# Nanobody design against a pyridoxamine 5'-phosphate oxidase N-terminal domain-containing protein

A loop tryptophan marks this site on the target, a pyridoxamine 5'-phosphate oxidase N-terminal domain-containing protein. The site also takes in several strand residues and a helical stretch rich in leucine and arginine.

Target sequence: MAILDQLGAEQYVSVTTYRRNGRAVSTPLWVASDGGALVVWTVEGSGKVKRIRNNPRVKIAPCDVRGRVLGESHPGTAEVLPAAHTERVRRLIVKKYGMAARVLVLSSRLRRGRAGTVAVRITLD

Starting nanobody: QLQLVESGGGLVQAGGSLRLSCTASGSNSDMGWFRQGPGKEREFVAYISWSGSTTYYADSVKGRFTISRDNAKNTLYLQMNSLKSEDTAVYYCAAISDDDSLLLVWGKGTRVTVSS

Here is the predicted structure of the unmutated complex.
Amino acid sequence: MAILDQLGAEQYVSVTTYRRNGRAVSTPLWVASDGGALVVWTVEGSGKVKRIRNNPRVKIAPCDVRGRVLGESHPGTAEVLPAAHTERVRRLIVKKYGMAARVLVLSSRLRRGRAGTVAVRITLD
Amino acid sequence: QLQLVESGGGLVQAGGSLRLSCTASGSNSDMGWFRQGPGKEREFVAYISWSGSTTYYADSVKGRFTISRDNAKNTLYLQMNSLKSEDTAVYYCAAISDDDSLLLVWGKGTRVTVSS
Repeated sequence: MAILDQLGAEQYVSVTTYRRNGRAVSTPLWVASDGGALVVWTVEGSGKVKRIRNNPRVKIAPCDVRGRVLGESHPGTAEVLPAAHTERVRRLIVKKYGMAARVLVLSSRLRRGRAGTVAVRITLD
Repeated sequence: QLQLVESGGGLVQAGGSLRLSCTASGSNSDMGWFRQGPGKEREFVAYISWSGSTTYYADSVKGRFTISRDNAKNTLYLQMNSLKSEDTAVYYCAAISDDDSLLLVWGKGTRVTVSS
């Protein structure tokens, strides 16, 4: 899937999630490819995770670190993965982003513990 | 929007000291210093939590470098003592973007050259 591979190679992607009233909220995220899907590593209990659990419809686009969209938006479906998947996805993020990811893992571990982060899988329509 | 501006780099003799500063705008976050020497990958130097209560150092700088912050001034510091030629690098300030995003934001870097 060519677009999936392109998005998985991006430095950042903007993931749009939706509130119950339909209002869109976009978040720039690190992303990795994972066997025909995209995965992100993020904060358990964050607004985006709550929104995905309520409404799994998302849009995803390449962006810069500040969330400025740099390309086409693609519709998809997001799934918050069970906690057992978090370590593997974290390793994929560390493999892709190197020492920067190692610092984020350290900071997140100290601030919120192992259970404070979660993986999300995104499949494109 | 989080922006990071480093300053304080320069030329210093081995054994000397230098203090780097990084002014942050936009958010309260955990921060750190990274460096990239000639022909090397960017490496971790030091980390400090938002409260200042937790710090970590790379083994290569422990005991010689001190990270600190002044949250009233939105400024991160790196005090570098007992400098060695292997400390020569571009030093980058880094901050975690937003609690929600788990992203690292970088400054442009400040150059430190340690002469023998």

All structures and binding outcomes here are computed, not measured. Numbering runs sequentially along each chain, with no antibody scheme. Substitutions are always in the binder, and each variant is compared with its parent, the best design so far.

Variant 1. The substitution is L to I at position 104, where leucine rests against target helix residues A100, V103 and L104. Provided isoleucine is present, the binder's hold is predicted to tighten, and this variant becomes the parent. Isoleucine touches target W30 and A100, so its branching may better suit the space between loop and helix.

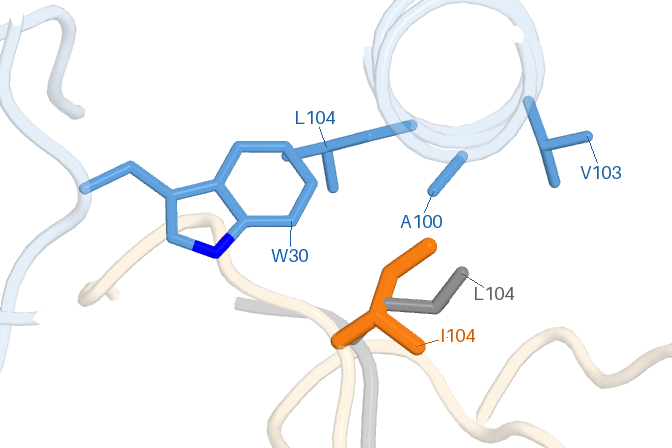
L to I at position 104, with the old side chain gray, the new one orange, and target W30, A100, V103 and L104 blue. In every panel, a dashed line is a polar contact in that particular model; a bond that most other predictions lack is treated as absent in the text.

Variant 2. I to Y at position 96 replaces a side chain touching target L104 and S107. Tyrosine is expected to leave the binder attached far less tightly, so the parent stays. The ring meets target V103 and L104, while binder L102 loses target L104. Its bulk or its hydroxyl may fit poorly in this parent.

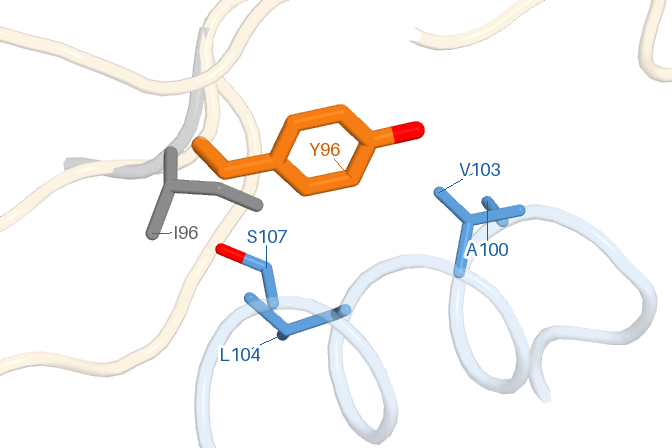
I to Y at position 96, beside target V103, L104 and S107.

Variant 3. Y to R at position 47 replaces a ring lying on target V103, L106 and L110. The predicted outcome is a far looser binder, and the parent is kept. No reliable pose emerges, so the new contacts are unknown, though a charge plausibly suits this nonpolar patch poorly.

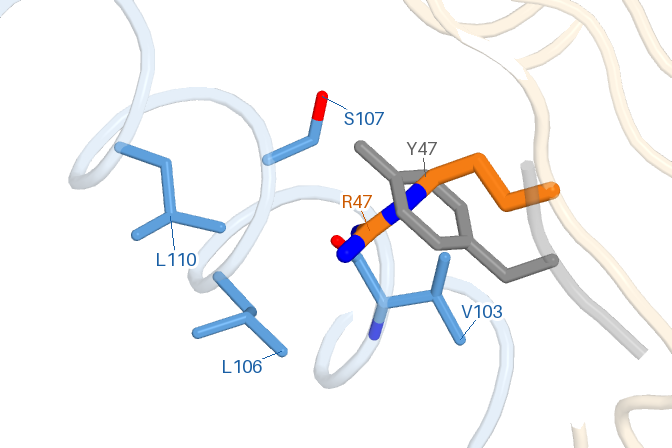
Y to R at position 47, with target V103, L106, S107 and L110.

Variant 4. S to P at position 101 replaces a serine hydrogen-bonded to the backbone of target P28. With proline present, the modelled hold loosens, and the parent stays. Proline touches target T27 and P28 but cannot donate that bond. Binder D100 also loses its backbone bond to target K48, and binder L103 loses target L29, suggesting a distorted binder loop.

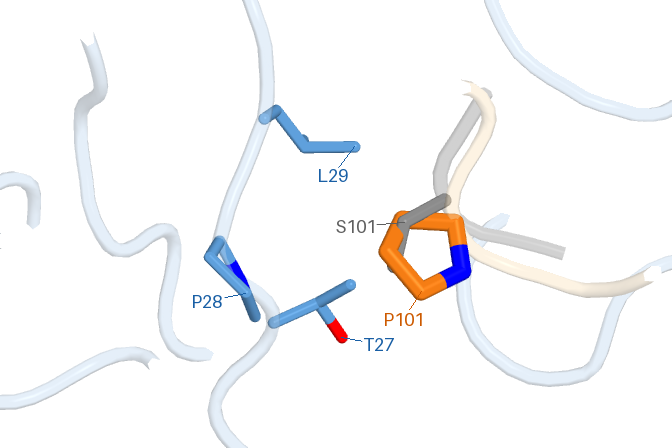
S to P at position 101, beside target T27, P28 and L29.

Variant 5. T to P at position 54 comes with L to D at position 103. The threonine grazes target L110, and the leucine nestles among target Y12, P28, L29 and W30. The pair is expected to bind far less tightly and is dropped. Proline contacts target L110, aspartate hydrogen-bonds to target Y12 and W30, and binder S101 loses its bond to target P28. Charge in a largely nonpolar pocket is the likelier cause.

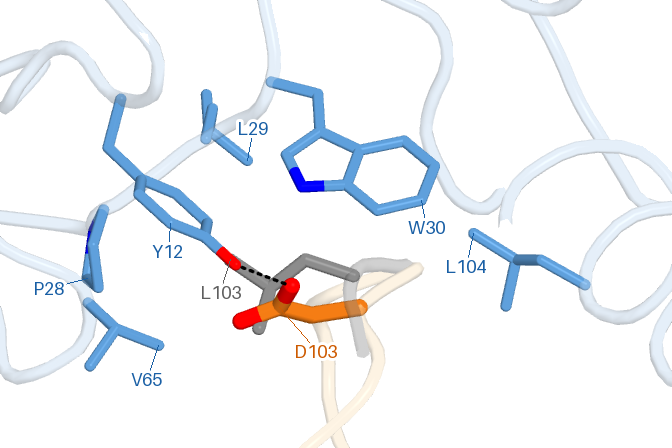
L to D at position 103, among target Y12, P28, L29 and W30.

Variant 6. D to E at position 100 accompanies S to P at position 101. The aspartate bonds through its backbone to target T42 and K48 and touches V43 and S46, while the serine bonds to target P28. The prediction is looser binding, so the parent stays. Glutamate touches target S46 and forms a salt bridge with K48, proline meets target T27 and P28, and binder D98 gains a backbone bond to target R112. These gains apparently cannot replace the original hydrogen bonds.

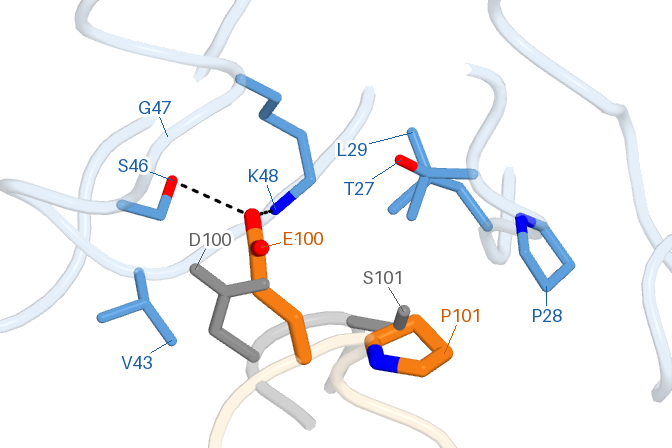
D to E at position 100 and S to P at position 101, near target T27, P28, S46 and K48.

Variant 7. L to I at position 103 joins I to V at position 104. The leucine touches target Y12, P28, L29 and W30, and the old isoleucine target W30 and A100. Provided both substitutions are present, the computed hold loosens, and neither is kept. Position 103 loses target P28, while valine retains both contacts and adds a backbone bond to target Y12. The pair may fill the site less completely.

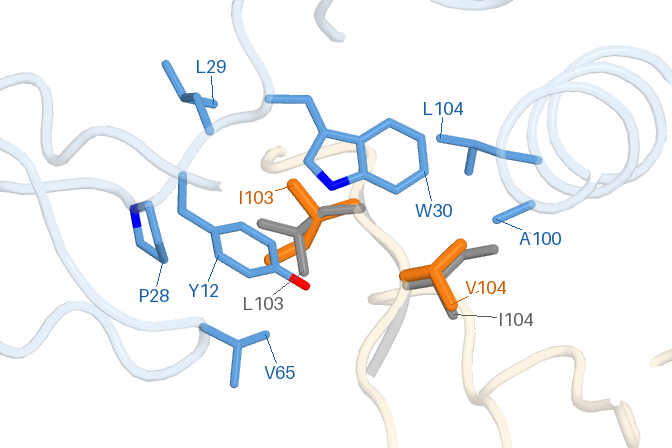
L to I at position 103 and I to V at position 104, near target Y12, P28, W30 and A100.

Variant 8. Y to F at position 47 comes with I to F at position 96. The tyrosine lies on target V103, L106 and L110, and the isoleucine on target L104 and S107. The pair is expected to bind more tightly and becomes the parent. Binder F47 adds target S107 and binder F96 adds target V103, although binder S101 loses its bond to target P28 and binder L102 loses target L104. Rings without hydroxyls may suit this helix, but neither substitution can be credited alone.

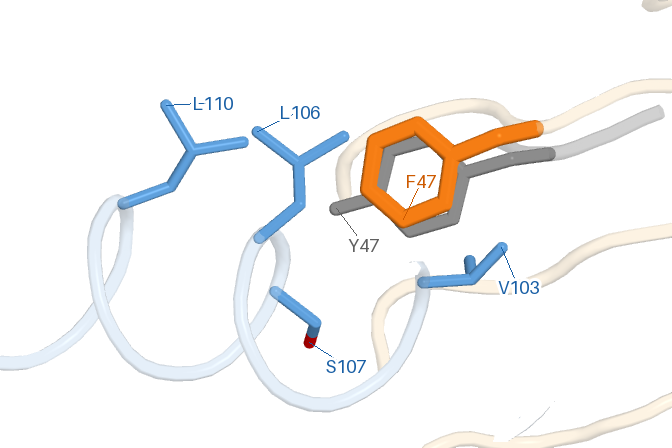
Y to F at position 47, against target V103, L106, S107 and L110.

Variant 9. N to D at position 28 alters a residue whose backbone bonds to target R111. Predicted binding is on par with the parent, which stays. The bond persists, probably because it depends little on the side chain.

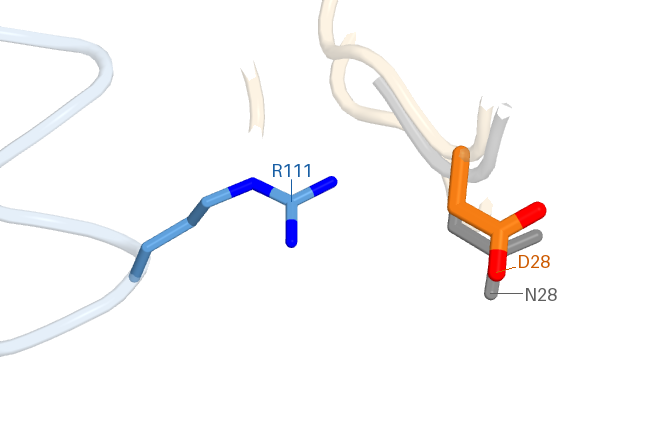
N to D at position 28, beside target R111.

Variant 10. D to V at position 98 replaces an aspartate that only brushes target R111 and R112. With valine present, the modelled hold tightens, giving a new parent. Valine makes no lasting target contact. However, binder S101 regains its bond to target P28, binder L102 reaches target T117, and the binder I104 backbone bonds to target Y12. The benefit may come indirectly, through loop shape.

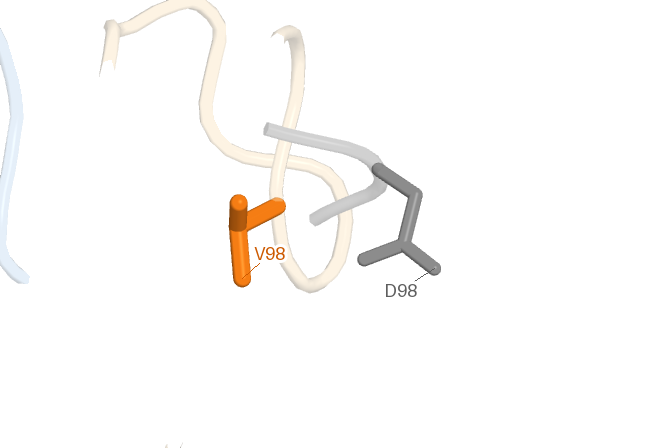
D to V at position 98, with the old binder laid onto the new pose and no target residue close enough to draw.

Variant 11. D to G at position 30 removes a side chain that hydrogen-bonds to target S107 and forms a salt bridge with target R111. Glycine is expected to leave binding weaker and is not kept. It only grazes target S107, and backbone bonds to target R111 and Y12 disappear. New contacts from binder F44 and W50 seem not to compensate for the lost polar anchor.

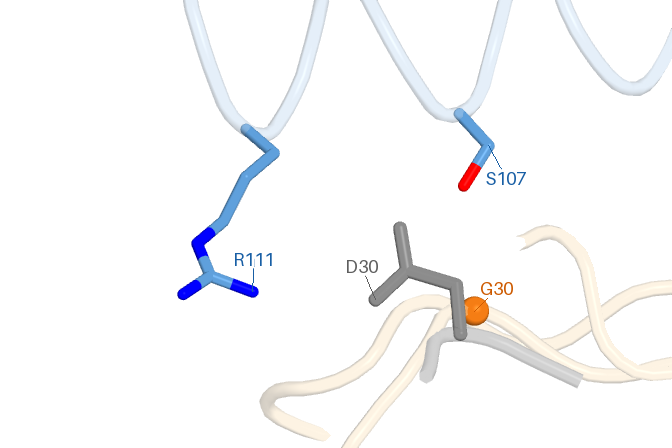
D to G at position 30, beside target S107 and R111.

Variant 12. S to T at position 29 and T to I at position 54 replace residues that skim target R111 and L110, respectively. The computed outcome is about level with the parent, which stays. The new threonine has no stable target contact, while isoleucine settles on target L110. Both positions appear peripheral.

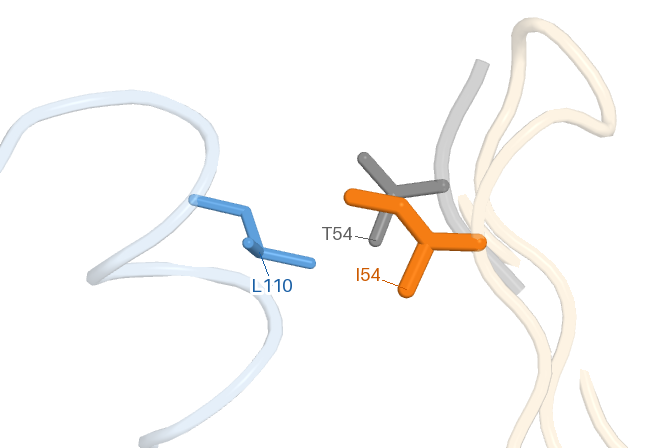
T to I at position 54, beside target L110.

Variant 13. F to E at position 96 accompanies I to M at position 104. The ring covers target V103, L104 and S107, while the isoleucine touches target W30, A100 and L104 and bonds through its backbone to target Y12. With both present, the predicted hold loosens greatly, and the parent stays. Glutamate bonds to target S107 and forms salt bridges with R111 and R112. Methionine adds target V103 but loses the Y12 bond. Placing charge against the nonpolar helix face may cost more than the bridges return, though methionine could contribute.

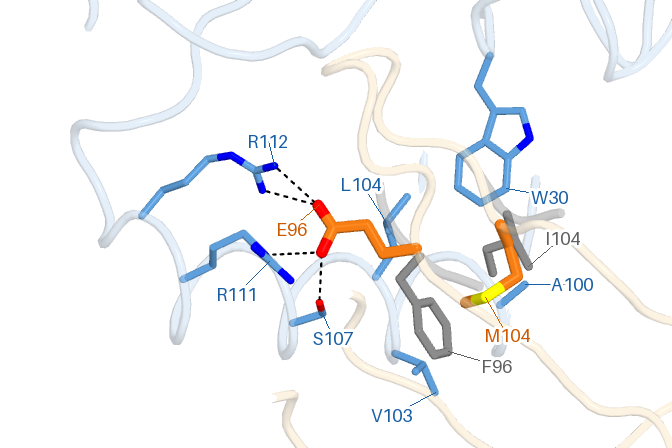
F to E at position 96 and I to M at position 104, near target W30, V103, L104, R111 and R112.

Variant 14. Y to F at position 56 alters a ring resting on target L106. The binder is expected to hold about as tightly, and the parent stays. Phenylalanine keeps that contact, suggesting the hydroxyl matters little.

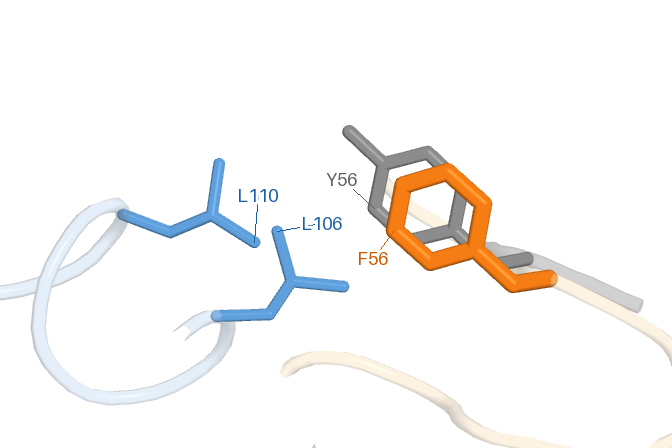
Y to F at position 56, beside target L106 and L110.

Variant 15. S to Y at position 29 comes with L to G at position 103. The serine brushes target R111, and the leucine sits against target Y12, P28 and W30. The prediction is looser binding, so neither is kept. Tyrosine also just brushes target R111, glycine leaves the pocket unfilled, and bonds to target P28 and Y12 vanish. The missing leucine is the likelier cause.

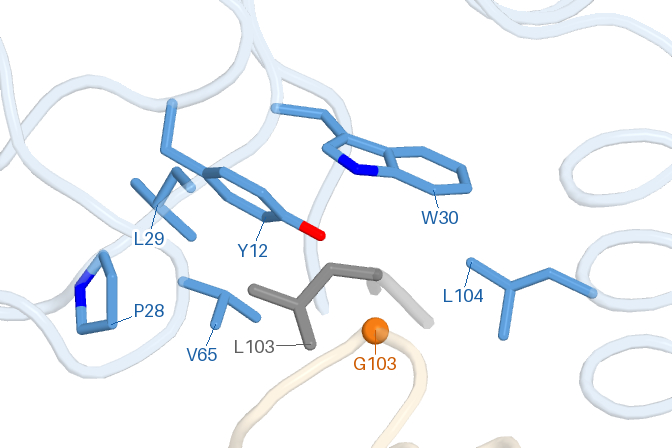
L to G at position 103, among target Y12, P28, W30 and L104.

Variant 16. L to K at position 102 joins L to F at position 103. The first leucine lies on target W41, T42, V43 and T117, and the second on target Y12, P28 and W30. Provided both substitutions are present, the modelled hold loosens greatly, and the parent stays. Lysine bonds to target S108 but loses V43 and T117 and approaches target R112. Phenylalanine keeps the pocket contacts and adds target V65. Charge repulsion and lost packing are plausible causes, although crowding by the ring is not excluded.

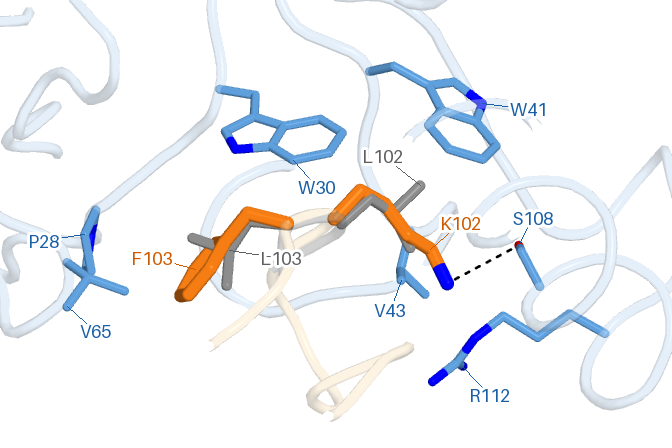
L to K at position 102 and L to F at position 103, near target W30, W41, V65, S108 and R112.

The best design overall is variant 10, which is predicted to bind far better than the start, with a confidently modelled interface. It carries Y to F at position 47, I to F at position 96, D to V at position 98 and L to I at position 104.

Final sequence: QLQLVESGGGLVQAGGSLRLSCTASGSNSDMGWFRQGPGKEREFVAFISWSGSTTYYADSVKGRFTISRDNAKNTLYLQMNSLKSEDTAVYYCAAFSVDDSLLIVWGKGTRVTVSS

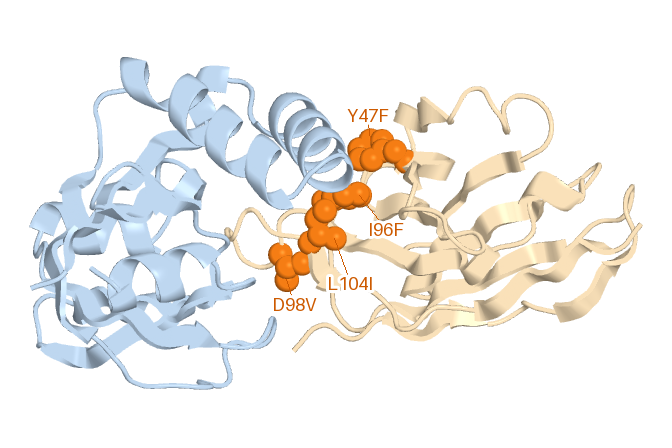
The whole final complex, with the target pale blue, the binder pale orange and side chains that differ from the start as orange spheres.

The predictions favor a nonpolar core: leucine at binder position 102 against target W41 and V43, leucine at 103 against target Y12, P28 and W30, and isoleucine at 104 between target W30 and A100. Along the target helix they favor phenylalanines at binder positions 47 and 96, taken as a pair. Valine is preferred to aspartate at 98, apparently for an indirect effect.

Around that core, the predictions favor keeping binder D30 for target S107 and R111, along with the hydrogen bonds of binder D100 and S101. Binder positions 28, 29, 54 and 56 tolerate modest changes. The predictions disfavor variants with charge at 47, 96, 102 or 103, tyrosine at 96, proline at 101, or glycine at 30 or 103, even when new contacts appear.